# Fitting a helical minibinder to actinodefensin-associated protein B

The surface this binder covers on actinodefensin-associated protein B, from Streptosporangiaceae, is made of strands and their neighbouring loops. It mixes hydrophobic side chains with threonines, a lysine and a glutamate. Every structure here is predicted, and each verdict on binding is computed from those models rather than measured.

Target sequence: MSARVAPHIILTPLPLGGAIMMDKLTLGTAELGEAEMTLLRSILEGAERPQGELVEQMRHIGWLIVEGND

Starting binder, 92 residues: SIELLKEVAYTQYALVARKIRKLKKEGFSDDDPMIKLSKKIIKILKKLLKNPNEEFFEELEKAVEEYDSKYGKGDEMAEMLKKQIEKYKKNN

Co-folded model of the target and the binder:
């Protein structure tokens, strides 16, 4: 399984840790804490499987796309 | 390009919205001049996203410089806003 951020979402890493996500279609934003951003980065790089509460929430709102079945 | 200008505007919008949320959480009121200036930047960014053009970009530049001069010392957001403006200007 692999994951990527949806094309309408901007992920902006913050210098002191964490990140902000921006939905270009709705102007909605959400903040990721340092631990959440570390996990998300590992998932996007393929070092972790795309699973867990954060992933499910992001999939549900259409911000993360998970591909593949194993 | 128009796409780069919009990407800069989206990114700055997210950063300023985050700052306003954090300030309100810390107890700043809507009457606070830092919040007022931040909301002014939000309004300019919304105009820029709706109608990308150089006049609105110049308006944005002036508002960001005002923010930086008044509140920018040691401020993470001020540095990121300025970097986004420079990113656009280097491609212009």
């Amino acid at each position: 399984m692999s994951a990527r951020v949806a094309p309408h979402i901007i992920l902006t890493p913050l210098p002191l840790g964490g990140a902000i996500m921006m939905d270009k279609l709705t102007l909605g934003t959400a903040e990721l804490g340092e631990a959440e951003m570390t996990l998300l980065r590992s998932i996007l790089e393929g070092a972790e499987r795309p699973q867990g509460e954060l992933v499910e929430q992001m999939r549900h709102i259409g911000w993360l796309i998970v591909e593949g079945n194993d | 390009s128009i796409e780069l200008l919009k990407e800069v505007a989206y990114t700055q919008y997210a950063l300023v919205a985050r700052k306003i949320r954090k300030l309100k959480k810390e107890g700043f009121s809507d009457d606070d001049p830092m919040i007022k200036l931040s909301k002014k930047i939000i309004k300019i960014l919304k105009k820029l996203l709706k109608n990308p053009n150089e006049e609105f970009f110049e308006e944005l530049e002036k508002a960001v410089e005002e923010y930086d001069s008044k509140y920018g010392k040691g401020d993470e957001m001020a540095e990121m806003l300025k970097k986004q403006i420079e990113k656009y200007k280097k491609n212009n």

Helix 1 of the binder lies against the target's strands, while helix 4 reaches the target's Leu14 and the loop residue Pro15. All changes are made in the binder, and each mutant is built from and compared with the baseline, the best design so far.

## Helix 4 and the flank of helix 1

What happens with Leu15Tyr/Glu76Lys? Predicted affinity stays about level, and the baseline stands. In helix 1, Leu15 only grazes the target's Leu14 and Ile20, whereas tyrosine rests on target Thr12. In helix 4, lysine gives up the contact Glu76 makes with target Pro15. Elsewhere, binder Tyr10 gains target Met22 and binder Lys46 gains target Leu27, but binder Met80 loses target Leu14. The gains and losses may simply cancel.

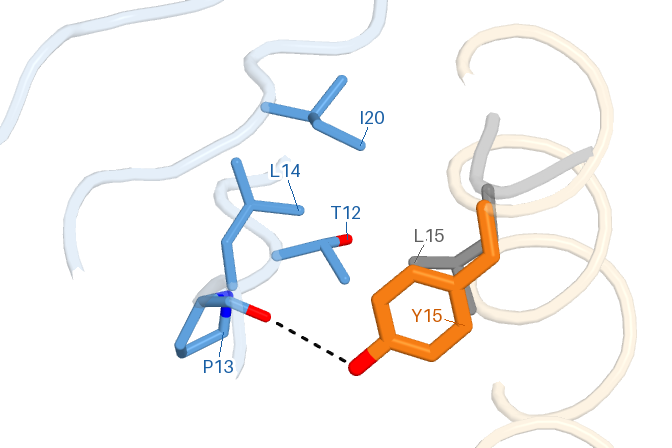
Leu15Tyr near target Thr12, Pro13, Leu14 and Ile20, with the old side chain gray, the new one orange and target residues blue. Each close-up shows one of several predicted models, with close polar atoms joined by dashes; the description keeps to bonds found in a majority of the models.

How does Thr11Leu/Glu76Phe fare? The modelled interface deteriorates. Thr11 in helix 1 sits at the fringe of the target's Ile10 and Thr12, and Glu76 lies against target Pro15. Both become bulkier and more hydrophobic, but the mutant cannot be placed reliably, so neither change can be singled out.

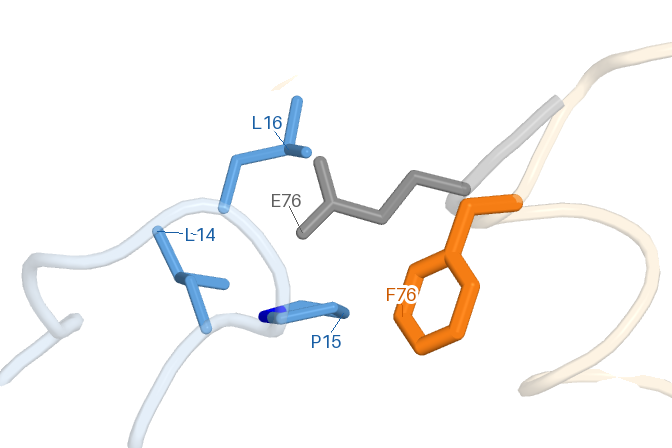
Glu76Phe beside target Leu14, Pro15 and Leu16.

What about Glu7Arg/Glu76Val? This is expected to be a much weaker binder, with no dependable position on the target. Glu7 in helix 1 brushes the target's Ile10 and Lys24, so arginine could bring like charges together. Valine may also be too short to reach target Pro15, and the two effects cannot be separated.

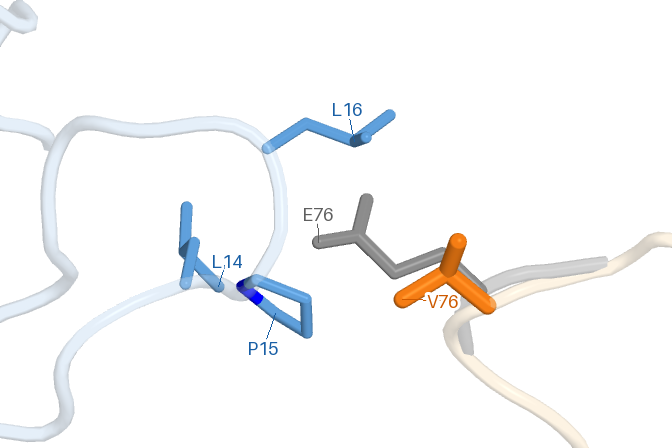
Glu76Val, laid onto the earlier design's pose, near target Leu14, Pro15 and Leu16.

What does Leu15Phe/Ala17Met do to helix 1? The modelled interface improves, and this mutant becomes the baseline. Phenylalanine settles against the target's Thr12 and Ile20, where leucine made only glancing contact with the site. Methionine just reaches target Thr29, while alanine had no lasting partner. Binder Tyr10 also picks up target Met22 and binder Tyr13 picks up target Thr29, though Glu76 loosens from target Pro15. The larger side chains probably fill spare room, but the credit belongs to the pair.

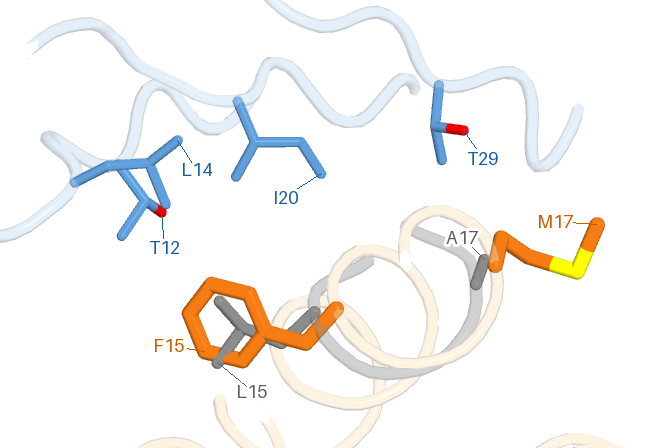
Leu15Phe/Ala17Met with target Thr12, Leu14, Ile20 and Thr29.

## The central face of helix 1

What follows from Tyr10Glu? Predicted affinity falls sharply, and the model no longer settles on a binding mode. The tyrosine spreads across the target's Ile10, Met22, Lys24 and Leu27. Although glutamate might seem a partner for the lysine, the patch is mostly nonpolar and is likely to suit a broad ring better than a charge.

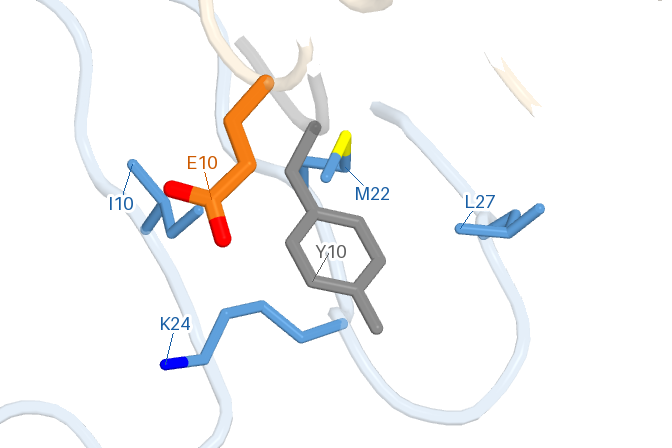
Tyr10Glu among target Ile10, Met22, Lys24 and Leu27.

How does the target take Tyr13Leu/Ala14Arg? The pair is predicted to be very harmful, leaving the binder's placement uncertain. In the baseline, Tyr13 covers the target's Met22, Leu27 and Thr29, and Ala14 nestles against target Ile20, Met22 and Thr29. One change removes a ring and the other puts a long, charged side chain in a close fit. Either could be responsible.

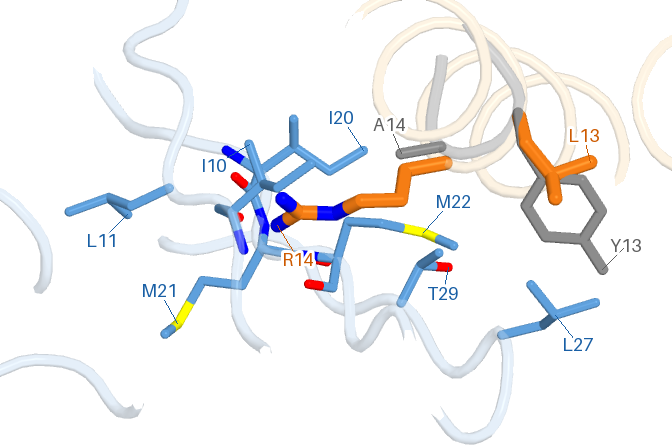
Tyr13Leu/Ala14Arg, laid onto the earlier design's pose, facing target Ile10, Leu11, Ile20, Met21, Met22, Leu27 and Thr29.

What is the effect of Arg21His? It is predicted to diminish binding greatly, and no trustworthy complex emerges. Arg21 hydrogen bonds to the target's Thr29. Histidine can form hydrogen bonds too, but its shorter, stiffer side chain may not span the gap.

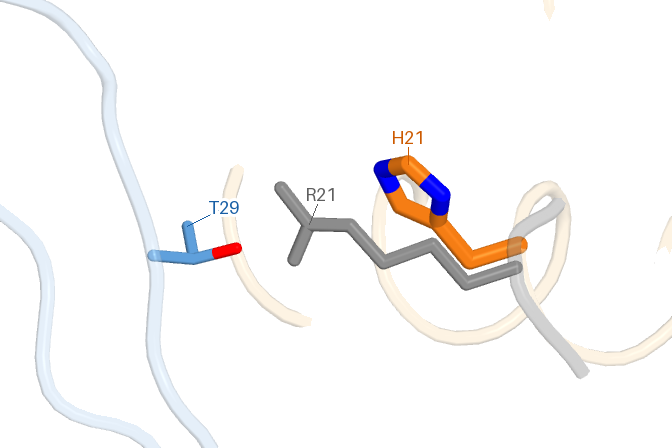
Arg21His next to target Thr29.

And Arg21Gln? Predicted affinity again falls steeply, with the docking left unresolved. Glutamine is flexible and can donate hydrogen bonds, yet it does not replace arginine opposite target Thr29. Polarity alone seems insufficient, which points to arginine's reach or its charged guanidinium tip.

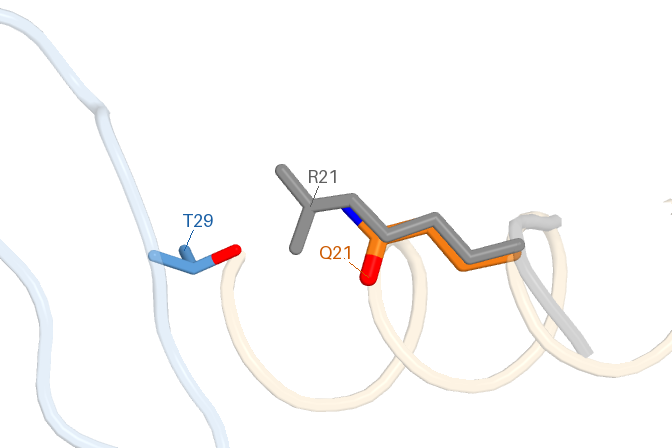
Arg21Gln next to target Thr29.

What comes of Met17Gln? The result is expected to be a weaker binder. Methionine's light touch on target Thr29 disappears, as does the contact between binder Tyr13 and that threonine. Glutamine is similar in size but more polar, so Met17 may help through nonpolar contact and by steadying Tyr13.

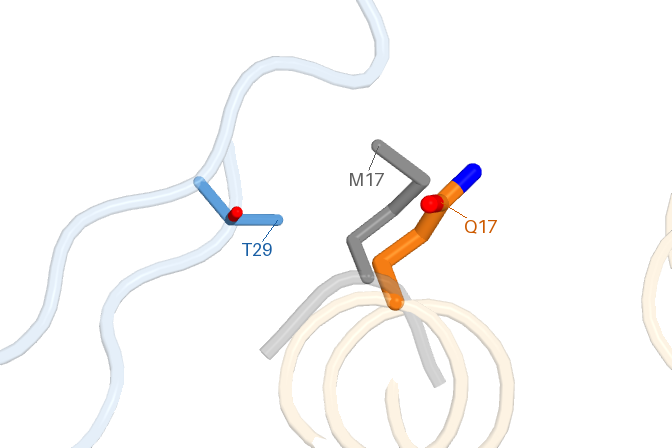
Met17Gln near target Thr29.

How much does Tyr10Phe matter? The modelled interface deteriorates badly. Phenylalanine meets the same target residues as tyrosine, namely Ile10, Met22, Lys24 and Leu27, although binder Tyr13 slips off target Thr29. These contacts hardly explain so large a drop. The only group removed is the hydroxyl, which suggests that it has a role of its own.

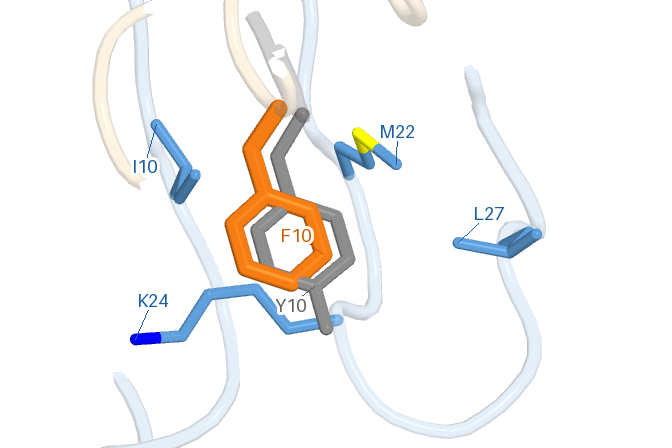
Tyr10Phe among target Ile10, Met22, Lys24 and Leu27.

## Polar and nonpolar contacts along the strands

Where does Glu7Gln/Arg21Ser lead? Predicted affinity drops a long way, and the binder finds no clear seat. In the current baseline, Glu7 forms a salt bridge with target Lys24, which needs a charge that glutamine lacks. Serine is much shorter than the arginine that reaches target Thr29. Given the other mutants at position 21, serine could account for the loss, leaving the cost of Glu7Gln unknown.

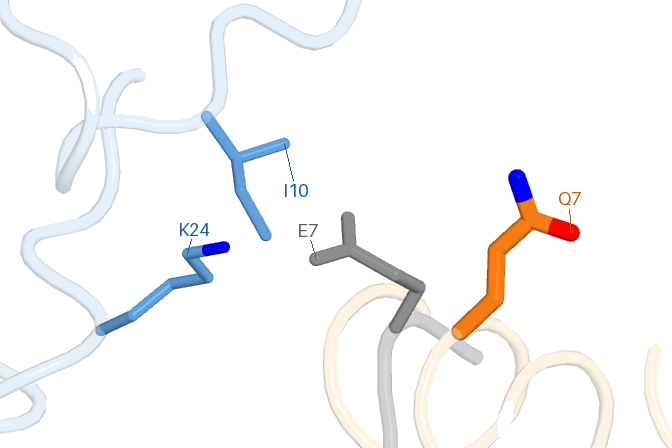
Glu7Gln beside target Ile10 and Lys24.

What is the verdict on Tyr13Val/Met80Tyr? It is expected to be a far weaker binder, and its arrangement on the target is in doubt. Valine shrinks the side chain covering the target's Met22, Leu27 and Thr29. In helix 4, a rigid ring replaces the flexible methionine lying against target Leu14 and Pro15. This mutant does not show which matters more.

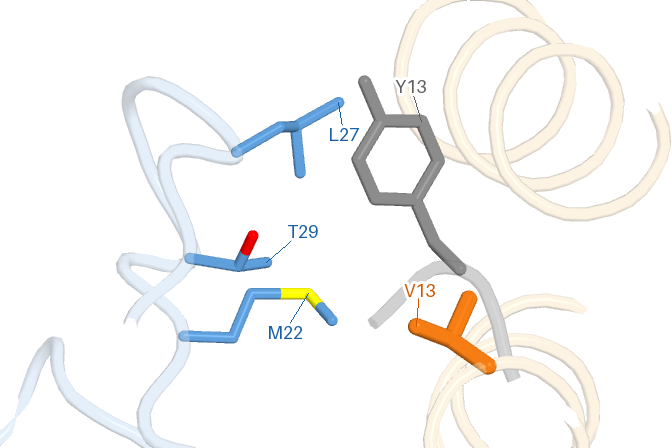
Tyr13Val facing target Met22, Leu27 and Thr29.

What does Tyr13Val do alone? It too is predicted to be very harmful, with no convincing fit. Valine probably covers too little of target Met22, Leu27 and Thr29, and its branched shape is less suited to a helix. Since this change is enough for a large loss, the previous mutant says little about Met80Tyr.

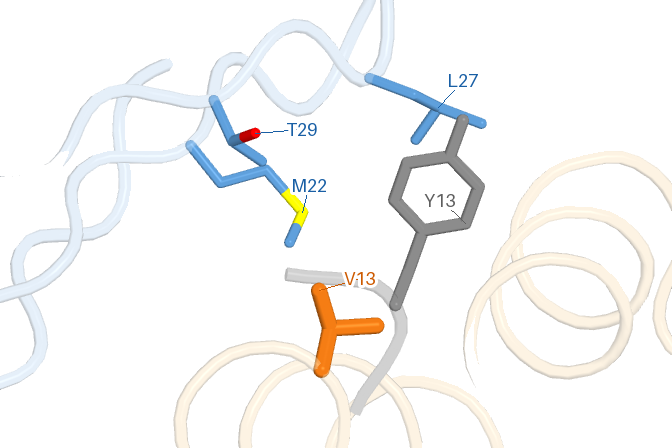
Tyr13Val as a single change, with target Met22, Leu27 and Thr29.

How does Ala14Met turn out? The modelled interface deteriorates severely, and the binder's position becomes unreliable. Alanine's methyl group already touches the target's Ile20, Met22 and Thr29. Methionine matches their largely nonpolar character, so the likely problem is size: a long side chain would hold the helix away from the strands. That also fits the earlier mutant with arginine here.

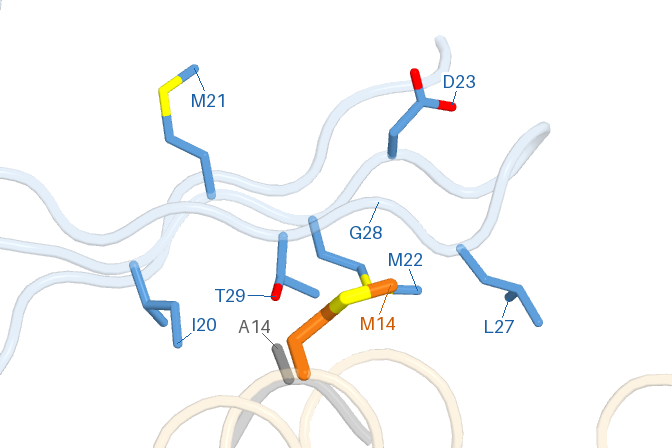
Ala14Met, laid onto the earlier design's pose, against target Ile20, Met21, Met22, Asp23, Leu27, Gly28 and Thr29.

What happens with Arg18Leu? Predicted affinity plunges, and no well-defined complex forms in the model. Arg18 lies along the target's Leu14, Ile20 and Glu31 and makes a salt bridge with that glutamate. Leucine could offer nonpolar contact but cannot pair with the acid, so this spot appears to need both a hydrocarbon stem and a positive tip.

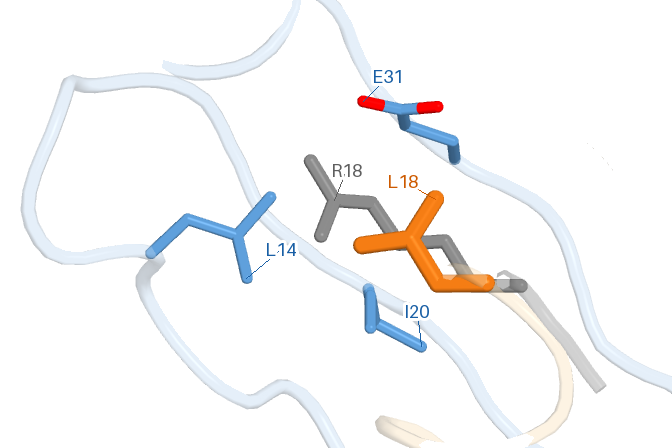
Arg18Leu with target Leu14, Ile20 and Glu31.

## The rim of the interface

What does Glu76Met bring to helix 4? It is predicted to boost binding and joins Phe15 and Met17 in the new baseline. Glutamate here only skims the target's Leu14 and Pro15, while methionine sits firmly against Pro15. A flexible, uncharged side chain plausibly suits the nonpolar proline ring. The earlier lysine, phenylalanine and valine each came with a second change, so they give no clean comparison.

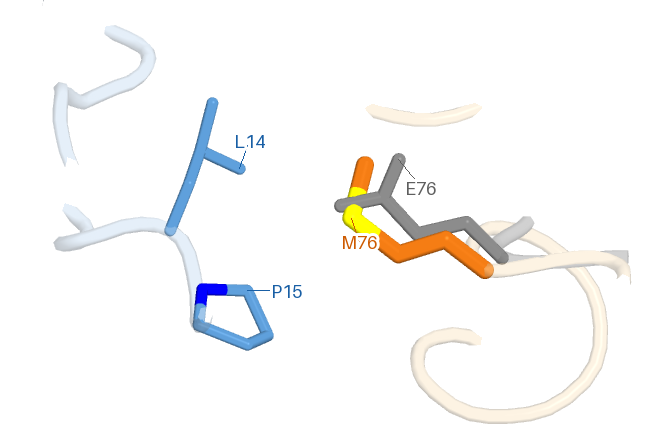
Glu76Met beside target Leu14 and Pro15.

How does Glu7Ile compare? The change is predicted to be strongly harmful, and the binder loses its defined placement. Isoleucine might seem a match for the nearby target Ile10, but it removes the salt bridge to target Lys24. All the mutants lacking this acid fare poorly, and this one isolates the position, suggesting that the negative charge matters.

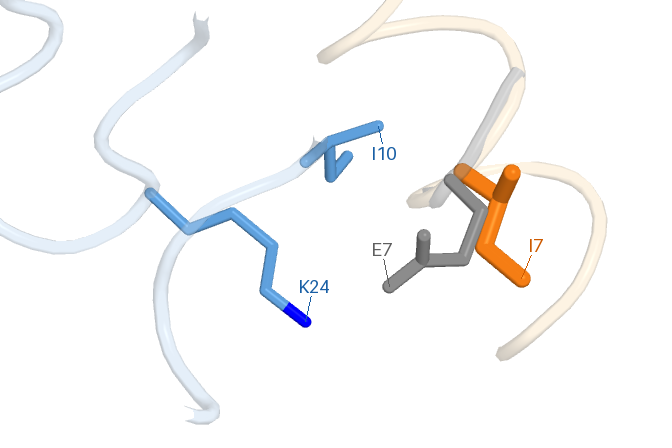
Glu7Ile, laid onto the earlier design's pose, near target Ile10 and Lys24.

What about Lys22Arg in helix 1? Predicted affinity rises, and the change is carried into the baseline. Lysine makes no persistent contact with the target, whereas arginine forms a salt bridge with target Glu31, already the partner of binder Arg18. The charge is unchanged, so the gain probably comes from arginine's longer reach and its broad hydrogen-bonding tip.

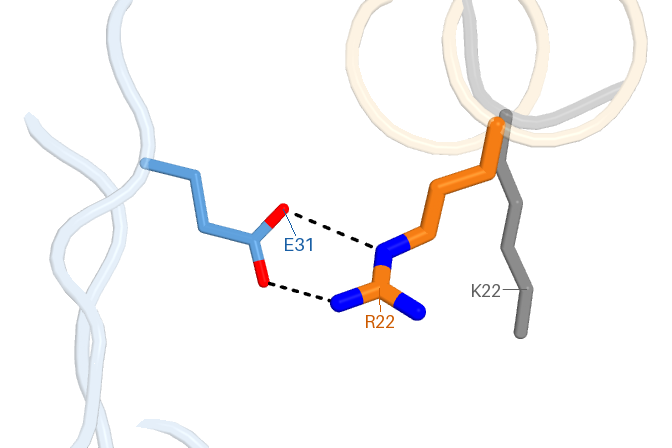
Lys22Arg with target Glu31.

What results from Tyr10Glu/Thr11Ile? The mutant is expected to be a much weaker binder, and the model cannot place it with confidence. In this baseline, Tyr10 lies over the target's Met22, Lys24 and Leu27 and hydrogen bonds to the backbone of Lys24, a possible clue to the earlier loss with phenylalanine. Thr11 only brushes target Ile10 and Thr12. Tyr10Glu was already costly alone, and isoleucine does not rescue it.

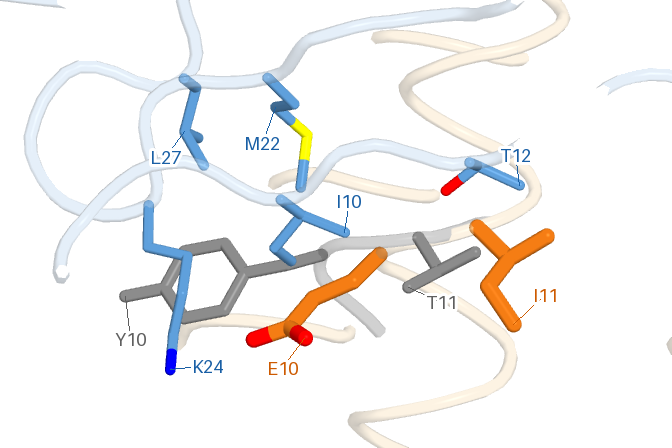
Tyr10Glu/Thr11Ile with target Ile10, Thr12, Met22, Lys24 and Leu27.

## The whole interface

The best design carries Leu15Phe/Ala17Met/Lys22Arg/Glu76Met. It is expected to be a far stronger binder than the starting design, and its interface is modelled with confidence.

Its sequence: SIELLKEVAYTQYAFVMRKIRRLKKEGFSDDDPMIKLSKKIIKILKKLLKNPNEEFFEELEKAVEEYDSKYGKGDMMAEMLKKQIEKYKKNN

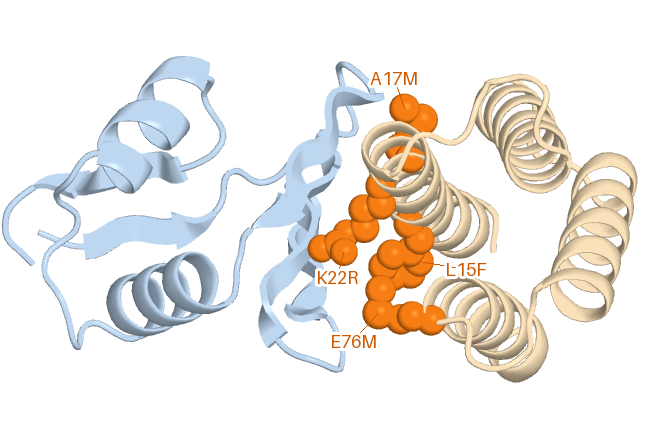
The whole final complex, with the target pale blue, the binder pale orange and the side chains that differ from the start as orange spheres.

The predictions favor a binder whose helix 1 lays aromatic rings over the target's hydrophobic strands. Tyr10, hydroxyl included, and Tyr13 cover target Met22 and Leu27, while a small Ala14 lets the helix sit close to target Ile20. Phe15 and Met17, introduced together, extend the contact toward target Thr12 and Thr29.

Around this centre, the predictions favor long, positive side chains: Arg18 and Arg22 for target Glu31, and Arg21 for hydrogen bonds to target Thr29 and its backbone. They also favor keeping Glu7, although in the final model it rests on target Ile10 without a steady salt bridge to Lys24. On helix 4, methionine suits position 76 against target Pro15, alongside Met80, which contacts target Leu14 and Pro15 but is never changed alone.

The changes to avoid, on these predictions, are shrinking either tyrosine, enlarging Ala14, making position 17 polar, shortening Arg21, and trading Glu7 or Arg18 for a hydrophobic residue. The modelled gains come from keeping that centre intact and giving loosely engaged positions at its edge a side chain that reaches the target.